# Minibinder edits against a bacterial response regulatory domain-containing protein

The target was a bacterial response regulatory domain-containing protein.

Target sequence: MSKKILIVEDEQEFFFFYEMMLEDTDYTIVHALDGKQALEMIETEKPDLIILDLLLDKLPGDEFLKQLKSSPPYKDIPVIVASSFSPHSNKTIFEIDPDVSYLEKPFTQERLMEVIKRKIE

Starting minibinder: DPAETERRLRRYLRIILGFEAKLIERIRRAGYATFKGLTHLRHAQGFIRSVRQQLRENARAARAAQ

This is the structural model for those sequences.
Amino acid sequence: MSKKILIVEDEQEFFFFYEMMLEDTDYTIVHALDGKQALEMIETEKPDLIILDLLLDKLPGDEFLKQLKSSPPYKDIPVIVASSFSPHSNKTIFEIDPDVSYLEKPFTQERLMEVIKRKIE
Amino acid sequence: DPAETERRLRRYLRIILGFEAKLIERIRRAGYATFKGLTHLRHAQGFIRSVRQQLRENARAARAAQ
């Protein structure tokens, strides 16, 4: 049974980096370039996990998270927030989603896998 | 396997170095010296340092196993 991960990342090259880190896994990886596209893709792709970059164009990451968690069909999808800022600098994210996991950049493949497994396995 | 780990890390490094080069060119040519552009460059450089450190650690582990 393959789990599907939606990666919300506005730089294509960072998305390729995620793909490389996850290439030895059975995960299906899909990519949204911004929060608006991500909201649209959630309905069609029905991901099991979202990895969300807070530095996004069009729809900021915290606003995306607010909309996600206020939508009953999708509010329970686990979220990992990826950011180069410390978790305390982004306190509002934890107010929006108390269960969110925080992945601080730069991270290793091992750390990425550890956090993913904690959220969906 | 240290050899497979080295190959994977060298692939990561090549890709991230390419991304850094593209970001630098966008900043120089198009004025992408915004907060967001510089933050992306800082992210890429952070990953470069991390991958280089992992390569050093992998090489040390391989020598210690010999």

All structures and changes in binding described here were predicted by computation, and none was measured.

## F47Y

Taken on its own, F47Y appeared to disfavor predicted binding, so the starting design remained the baseline. Phe47, on binder helix 2, nestled among target Phe14, Phe17, Lys105, Pro106 and Phe107. Tyrosine lost touch with Lys105 and Phe107, and elsewhere binder Tyr32 and Gln54 let go of target Glu11 and Thr108, respectively. The added hydroxyl probably fitted poorly in this largely nonpolar pocket.

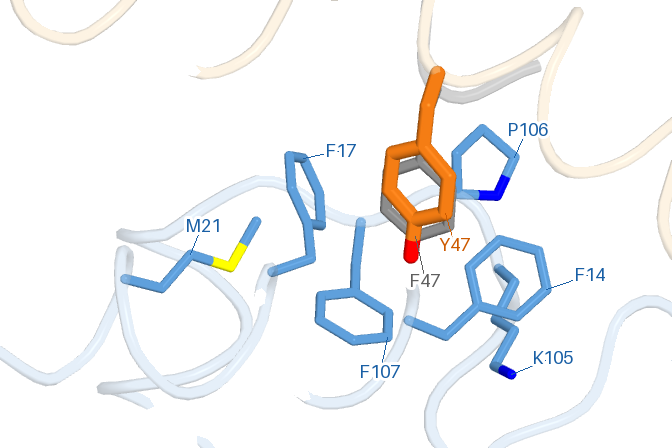
F47Y, with the old side chain in gray, the new one in orange, and target Phe14, Phe17, Met21, Lys105, Pro106 and Phe107 in blue. Dashes in these pictures mark polar contacts in a single prediction; the text counts only contacts that most of the models share.

## R42H

Against the baseline, R42H sharply lowered predicted affinity. Arg42, on binder helix 2, only grazed target Ser84 and Phe85, yet the histidine mutant could not be placed reliably on the target. Such marginal contacts did not explain so large a drop.

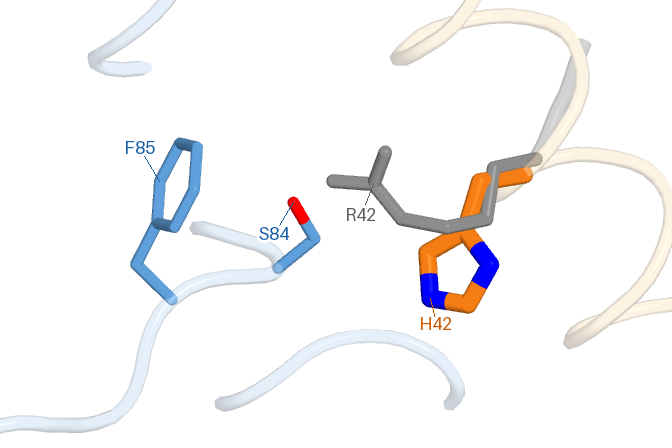
R42H beside target Ser84 and Phe85.

## Y12F

The Y12F mutant's modelled binding underperformed the baseline. Tyr12, on binder helix 1, lay against target Phe17, Met20 and Met21. Phenylalanine keeps the ring and would normally suit those greasy neighbors, but no dependable complex emerged. The old contacts left it unclear why removing the hydroxyl hurt.

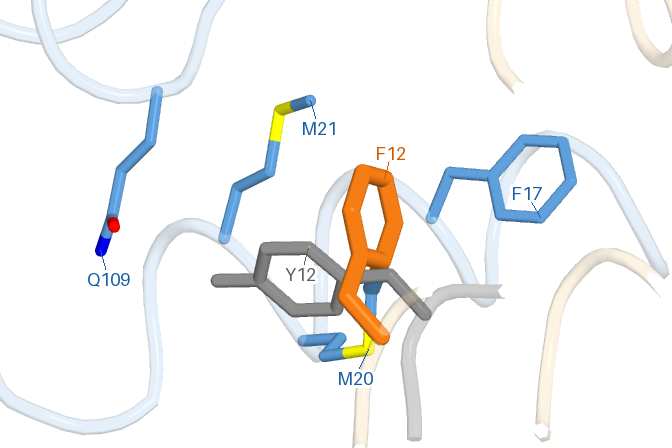
Y12F with target Phe17, Met20, Met21 and Gln109.

## R11K

R11K probably left the binder holding the target about as tightly, by prediction, and was not kept. Like the arginine on binder helix 1, lysine leaned on target Met20 and formed a salt bridge with Glu23, so either long, positive side chain seemed adequate. Binder His40 lost its hydrogen bond to target Glu11 at no apparent net cost.

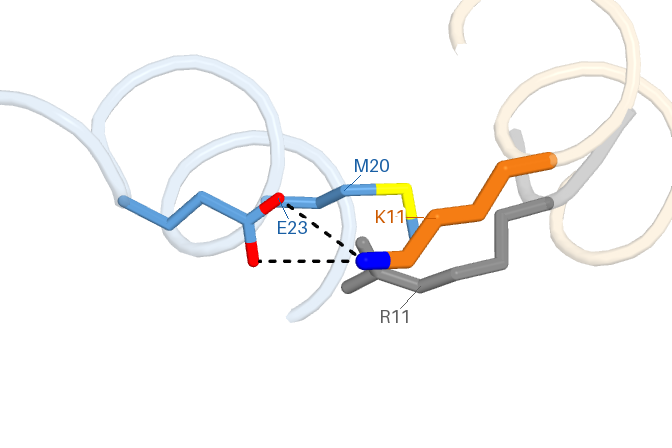
R11K next to target Met20 and Glu23.

## A44M

A44M, compared with the baseline, was predicted to reduce affinity severely. Ala44, on binder helix 2, made only glancing contact with target Phe14, and the mutant had no trustworthy binding mode. There may have been too little room for methionine, since a small residue with little contact can still mark a tight spot.

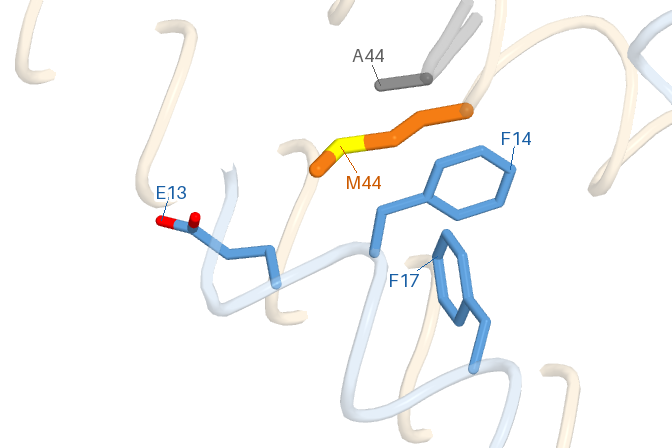
A44M near target Glu13, Phe14 and Phe17.

## F47V

Adding F47V to the binder was expected to make binding weaker, and the mutant's placement was uncertain. Valine is hydrophobic but short and branched, so it probably could not span the pocket from target Phe14 and Phe17 to the Lys105–Phe107 loop as the ring had. It is also less suited to a helix.

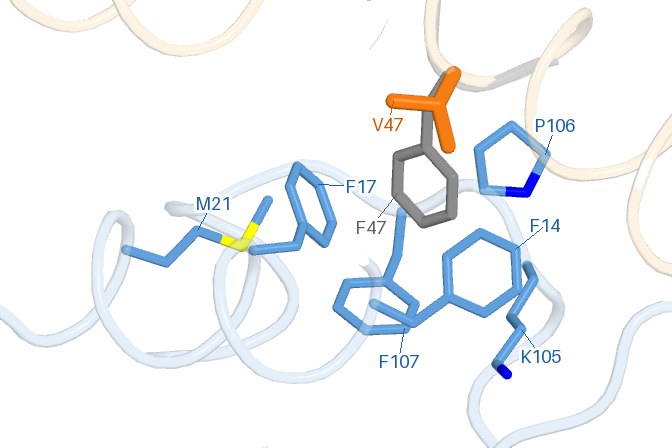
F47V among target Phe14, Phe17, Lys105, Pro106 and Phe107.

## H40Y

By itself, H40Y appeared strongly unfavorable for computed binding. His40, on binder helix 2, hydrogen-bonded to target Asp10 and Glu11 while resting against Glu11 and Phe14. Tyrosine gave no convincing complex, perhaps because its larger ring could not fit where the acidic loop met the aromatic surface.

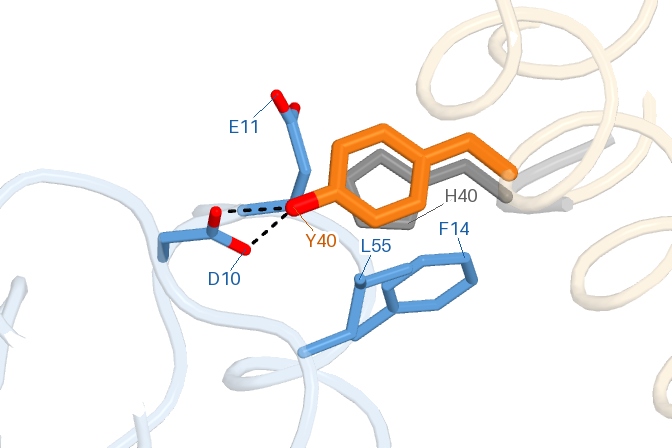
H40Y with target Asp10, Glu11, Phe14 and Leu55.

## Y12R

Y12R kept predicted affinity near the baseline and was not carried forward. Arginine gave up target Phe17 and Met21, stayed against Met20, and formed salt bridges with Glu23 and Asp24.

The binder also shifted. Its Arg8, Ile16 and Phe35 gained contact with target Asp24, Met20 and Ser84, respectively, while its Arg11 left target Met20 and its Phe19 and Tyr32 left target Glu11. The gains and losses plausibly cancelled.

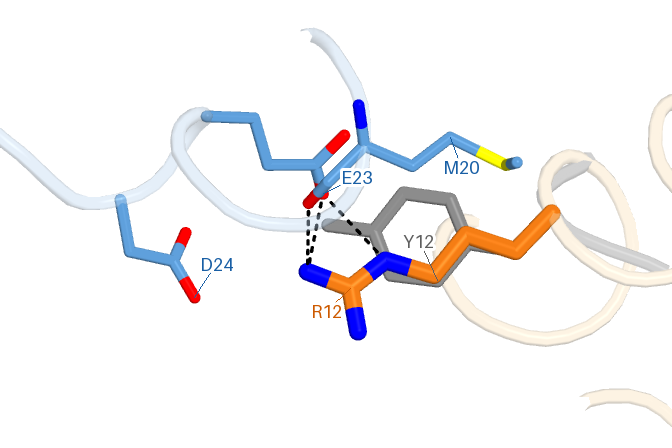
Y12R with target Met20, Glu23 and Asp24, the old binder superimposed on the new pose.

## I16L

The I16L mutant's predicted binding far outperformed the starting design, and it became the baseline. At this site on binder helix 1, both side chains touched target Phe17, and the only change elsewhere was the loss of binder Tyr32's hydrogen bond to target Glu11. The contacts therefore did not explain the gain. Leucine branches farther from the backbone, which may have favored the helix or the fit against the ring.

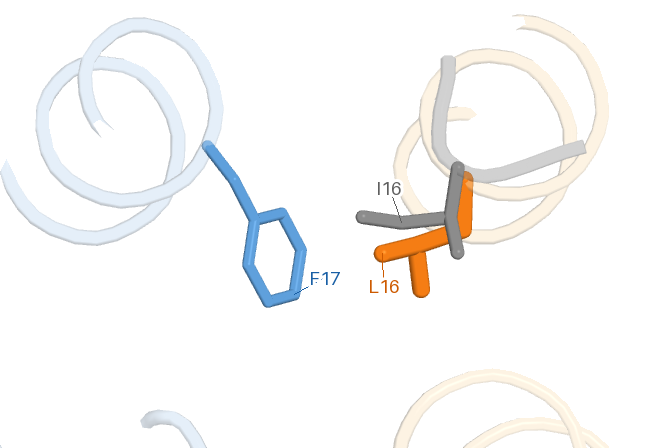
I16L against target Phe17.

## R42E

In the prediction, R42E probably left binding as tight as in the I16L baseline, and arginine stayed. Binder Arg42 now hydrogen-bonded to target Ser84, whereas glutamate made no persistent contact. That bond seemed dispensable, so the earlier histidine result was hard to blame on losing arginine or its charge.

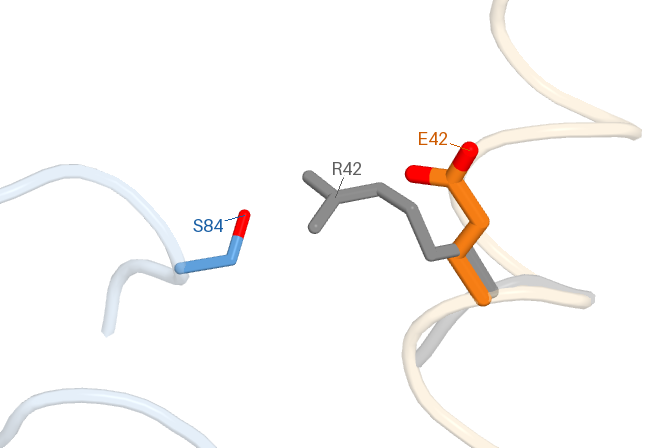
R42E beside target Ser84.

## I15F

I15F was predicted to enhance affinity greatly over the baseline, and it was carried forward with I16L. Ile15, on binder helix 1, had reached only target Met20, while phenylalanine also met Glu13, Phe16 and Phe17. Broader coverage of this aromatic-rich target helix may have helped, even though binder His40 lost its hydrogen bond to target Glu11.

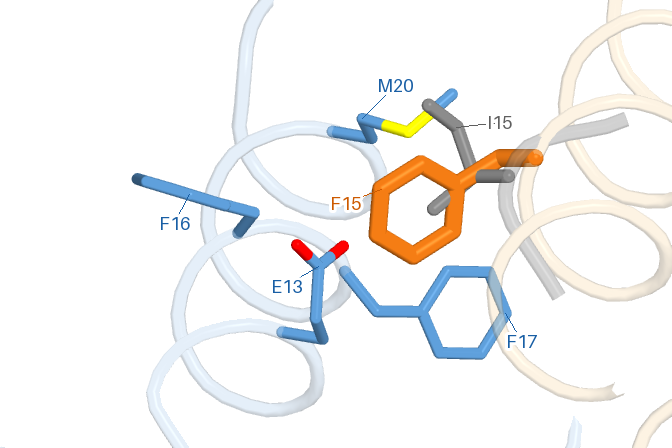
I15F with target Glu13, Phe16, Phe17 and Met20.

## K36Y

Adding K36Y was expected to make binding little different, and it was not adopted. Lys36, on binder helix 2, formed salt bridges with target Asp10 and Asp57, which tyrosine exchanged for contact with Leu55. Exposed salt bridges compete with water, so modest hydrophobic contact could have made up for them.

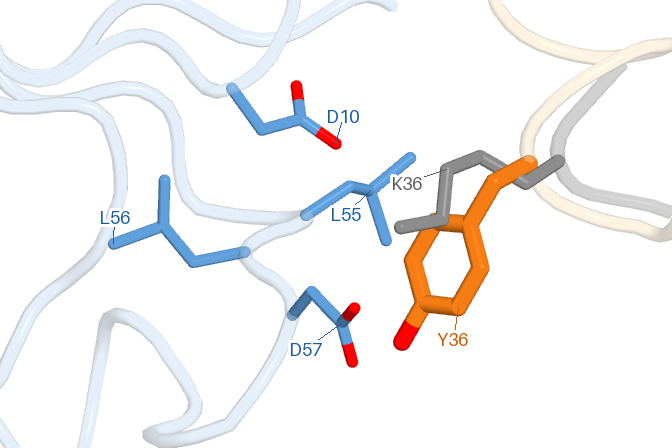
K36Y near target Asp10, Leu55, Leu56 and Asp57.

## R8Q

Taken alone, R8Q appeared to disfavor modelled binding heavily. In this baseline, Arg8 on binder helix 1 paired with target Glu110. Neutral glutamine could not make that salt bridge, and the mutant found no well-defined position. The charge pair may have anchored this end of the helix.

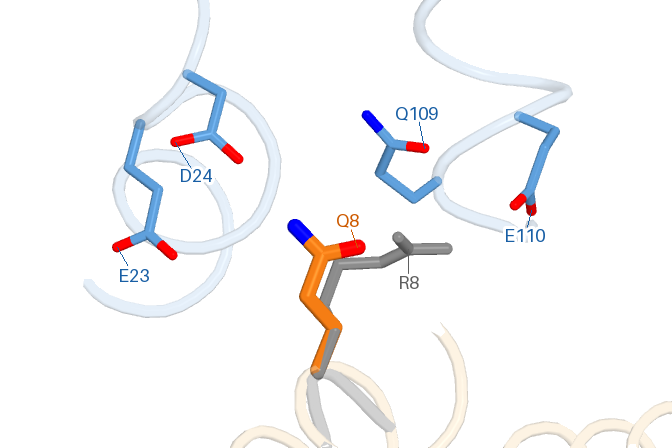
R8Q overlaid on the earlier design's pose, with target Glu23, Asp24, Gln109 and Glu110.

## F15L

F15L held computed affinity at about the baseline level, so binder Phe15 stayed. Leucine retained target Phe16, Phe17 and Met20 but lost Glu13, while binder His40 regained its hydrogen bond to target Glu11. An aromatic ring thus seemed optional. Reaching the target's Phe16 and Phe17, which isoleucine had not done, probably mattered more.

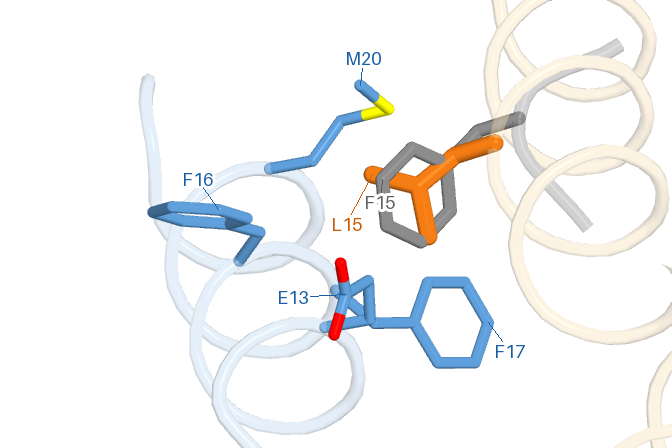
F15L with target Glu13, Phe16, Phe17 and Met20.

## F47D

The F47D mutant's predicted binding fell far below the baseline, with no reliable bound arrangement. Aspartate removed the ring that had sat between target Phe14, Phe17 and the Lys105–Phe107 loop. Even with Lys105 nearby, a short, charged side chain was probably costly to bury and left the pocket underfilled.

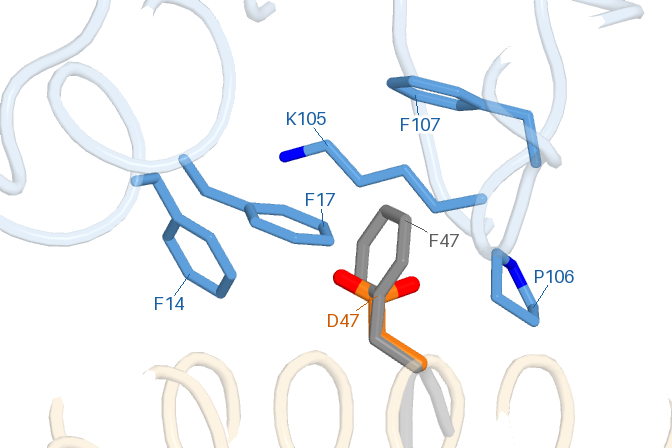
F47D overlaid on the earlier design's pose, among target Phe14, Phe17, Lys105, Pro106 and Phe107.

## H43E

H43E probably left the binder gripping the target more tightly, as modelled, and it joined I15F+I16L in the baseline. On binder helix 2, glutamate preserved histidine's contacts with target Phe14, Ser84 and Lys105, including the hydrogen bond to Ser84, and added a salt bridge to Lys105. Binder Phe35 and Thr39 also settled against target Phe85. Together, these gains presumably outweighed any repulsion from nearby target Asp53.

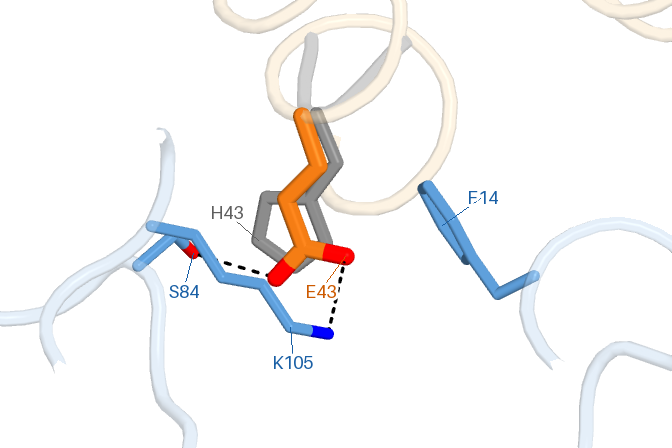
H43E beside target Phe14, Ser84 and Lys105.

## F47E

Compared with the new baseline, F47E was predicted to reduce affinity drastically, and its bound position was unresolved. Glutamate is longer than aspartate, but it apparently could not replace the ring against target Phe14, Phe17, Pro106 and Phe107 either. An acid near target Lys105 seemed to suit binder position 43, where it could also hydrogen-bond, but not this greasy pocket.

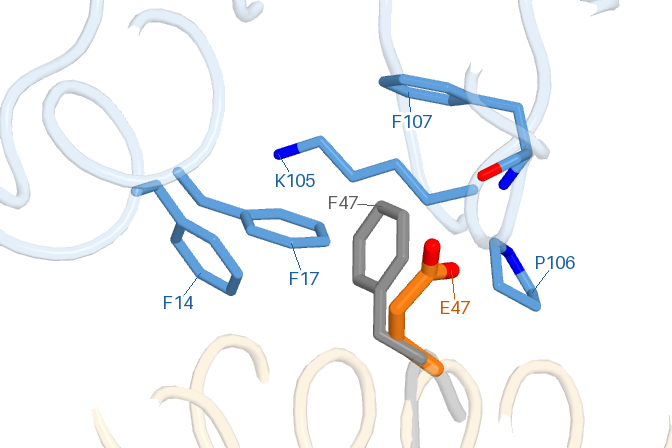
F47E overlaid on the earlier design's pose, with target Phe14, Phe17, Lys105, Pro106 and Phe107.

## L16D

Adding L16D was expected to make binding much weaker. Binder Leu16 had rested on target Phe17, and the mutant yielded no credible complex. Aspartate likely paid for putting a charge against a nonpolar ring, and it may also have destabilized helix 1.

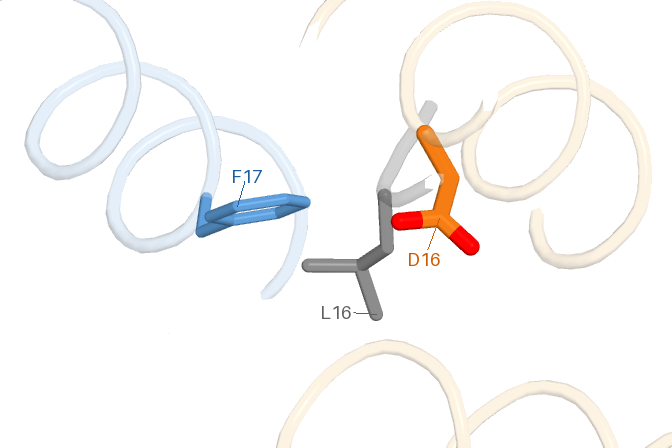
L16D next to target Phe17.

## Y12Q

On its own, Y12Q appeared neutral for predicted binding and was not kept. Glutamine still touched target Phe17, lost Met20 and Met21, and hydrogen-bonded to Gln109, which binder Arg8 now also contacted. As with Y12R, polar interactions seemed to compensate for lost packing.

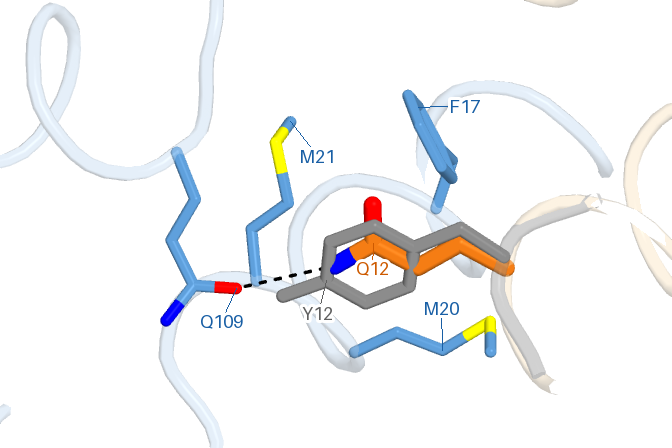
Y12Q with target Phe17, Met20, Met21 and Gln109.

## I15F+I16L+H43E

The best design overall carried I15F+I16L+H43E. It was predicted to bind far better than the starting design, with a confidently modelled interface.

Final sequence: DPAETERRLRRYLRFLLGFEAKLIERIRRAGYATFKGLTHLREAQGFIRSVRQQLRENARAARAAQ

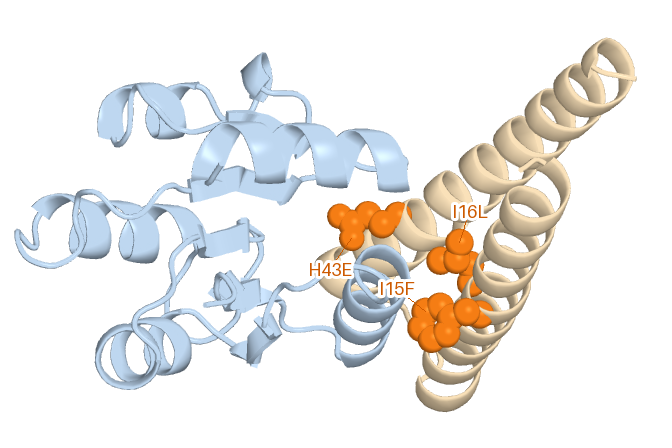
The whole final complex, with the target in pale blue, the binder in pale orange, and the I15F+I16L+H43E side chains as orange spheres.

## What this target wanted from a binder

The predictions favored a hydrophobic core over target Phe14, Phe16, Phe17 and Met20. On the binder, that meant phenylalanine at 47, leucine at 16, and phenylalanine or leucine at 15. Binder Phe19 also lay against target Phe14 but was never varied.

Around that core, they favored complementary charges: binder Arg8 facing target Glu110, binder Glu43 facing target Lys105, and arginine or lysine at binder position 11 facing target Glu23. Other binder sites were more forgiving. Position 36 accepted lysine or tyrosine, and position 12 accepted tyrosine, arginine or glutamine, all able to hydrogen-bond.

The binder changes to avoid, according to the predictions, were acids at 16 or 47, tyrosine or valine at 47, glutamine at 8, and the added bulk of H40Y or A44M. Y12F and R42H were also disfavored, for reasons the contacts did not reveal.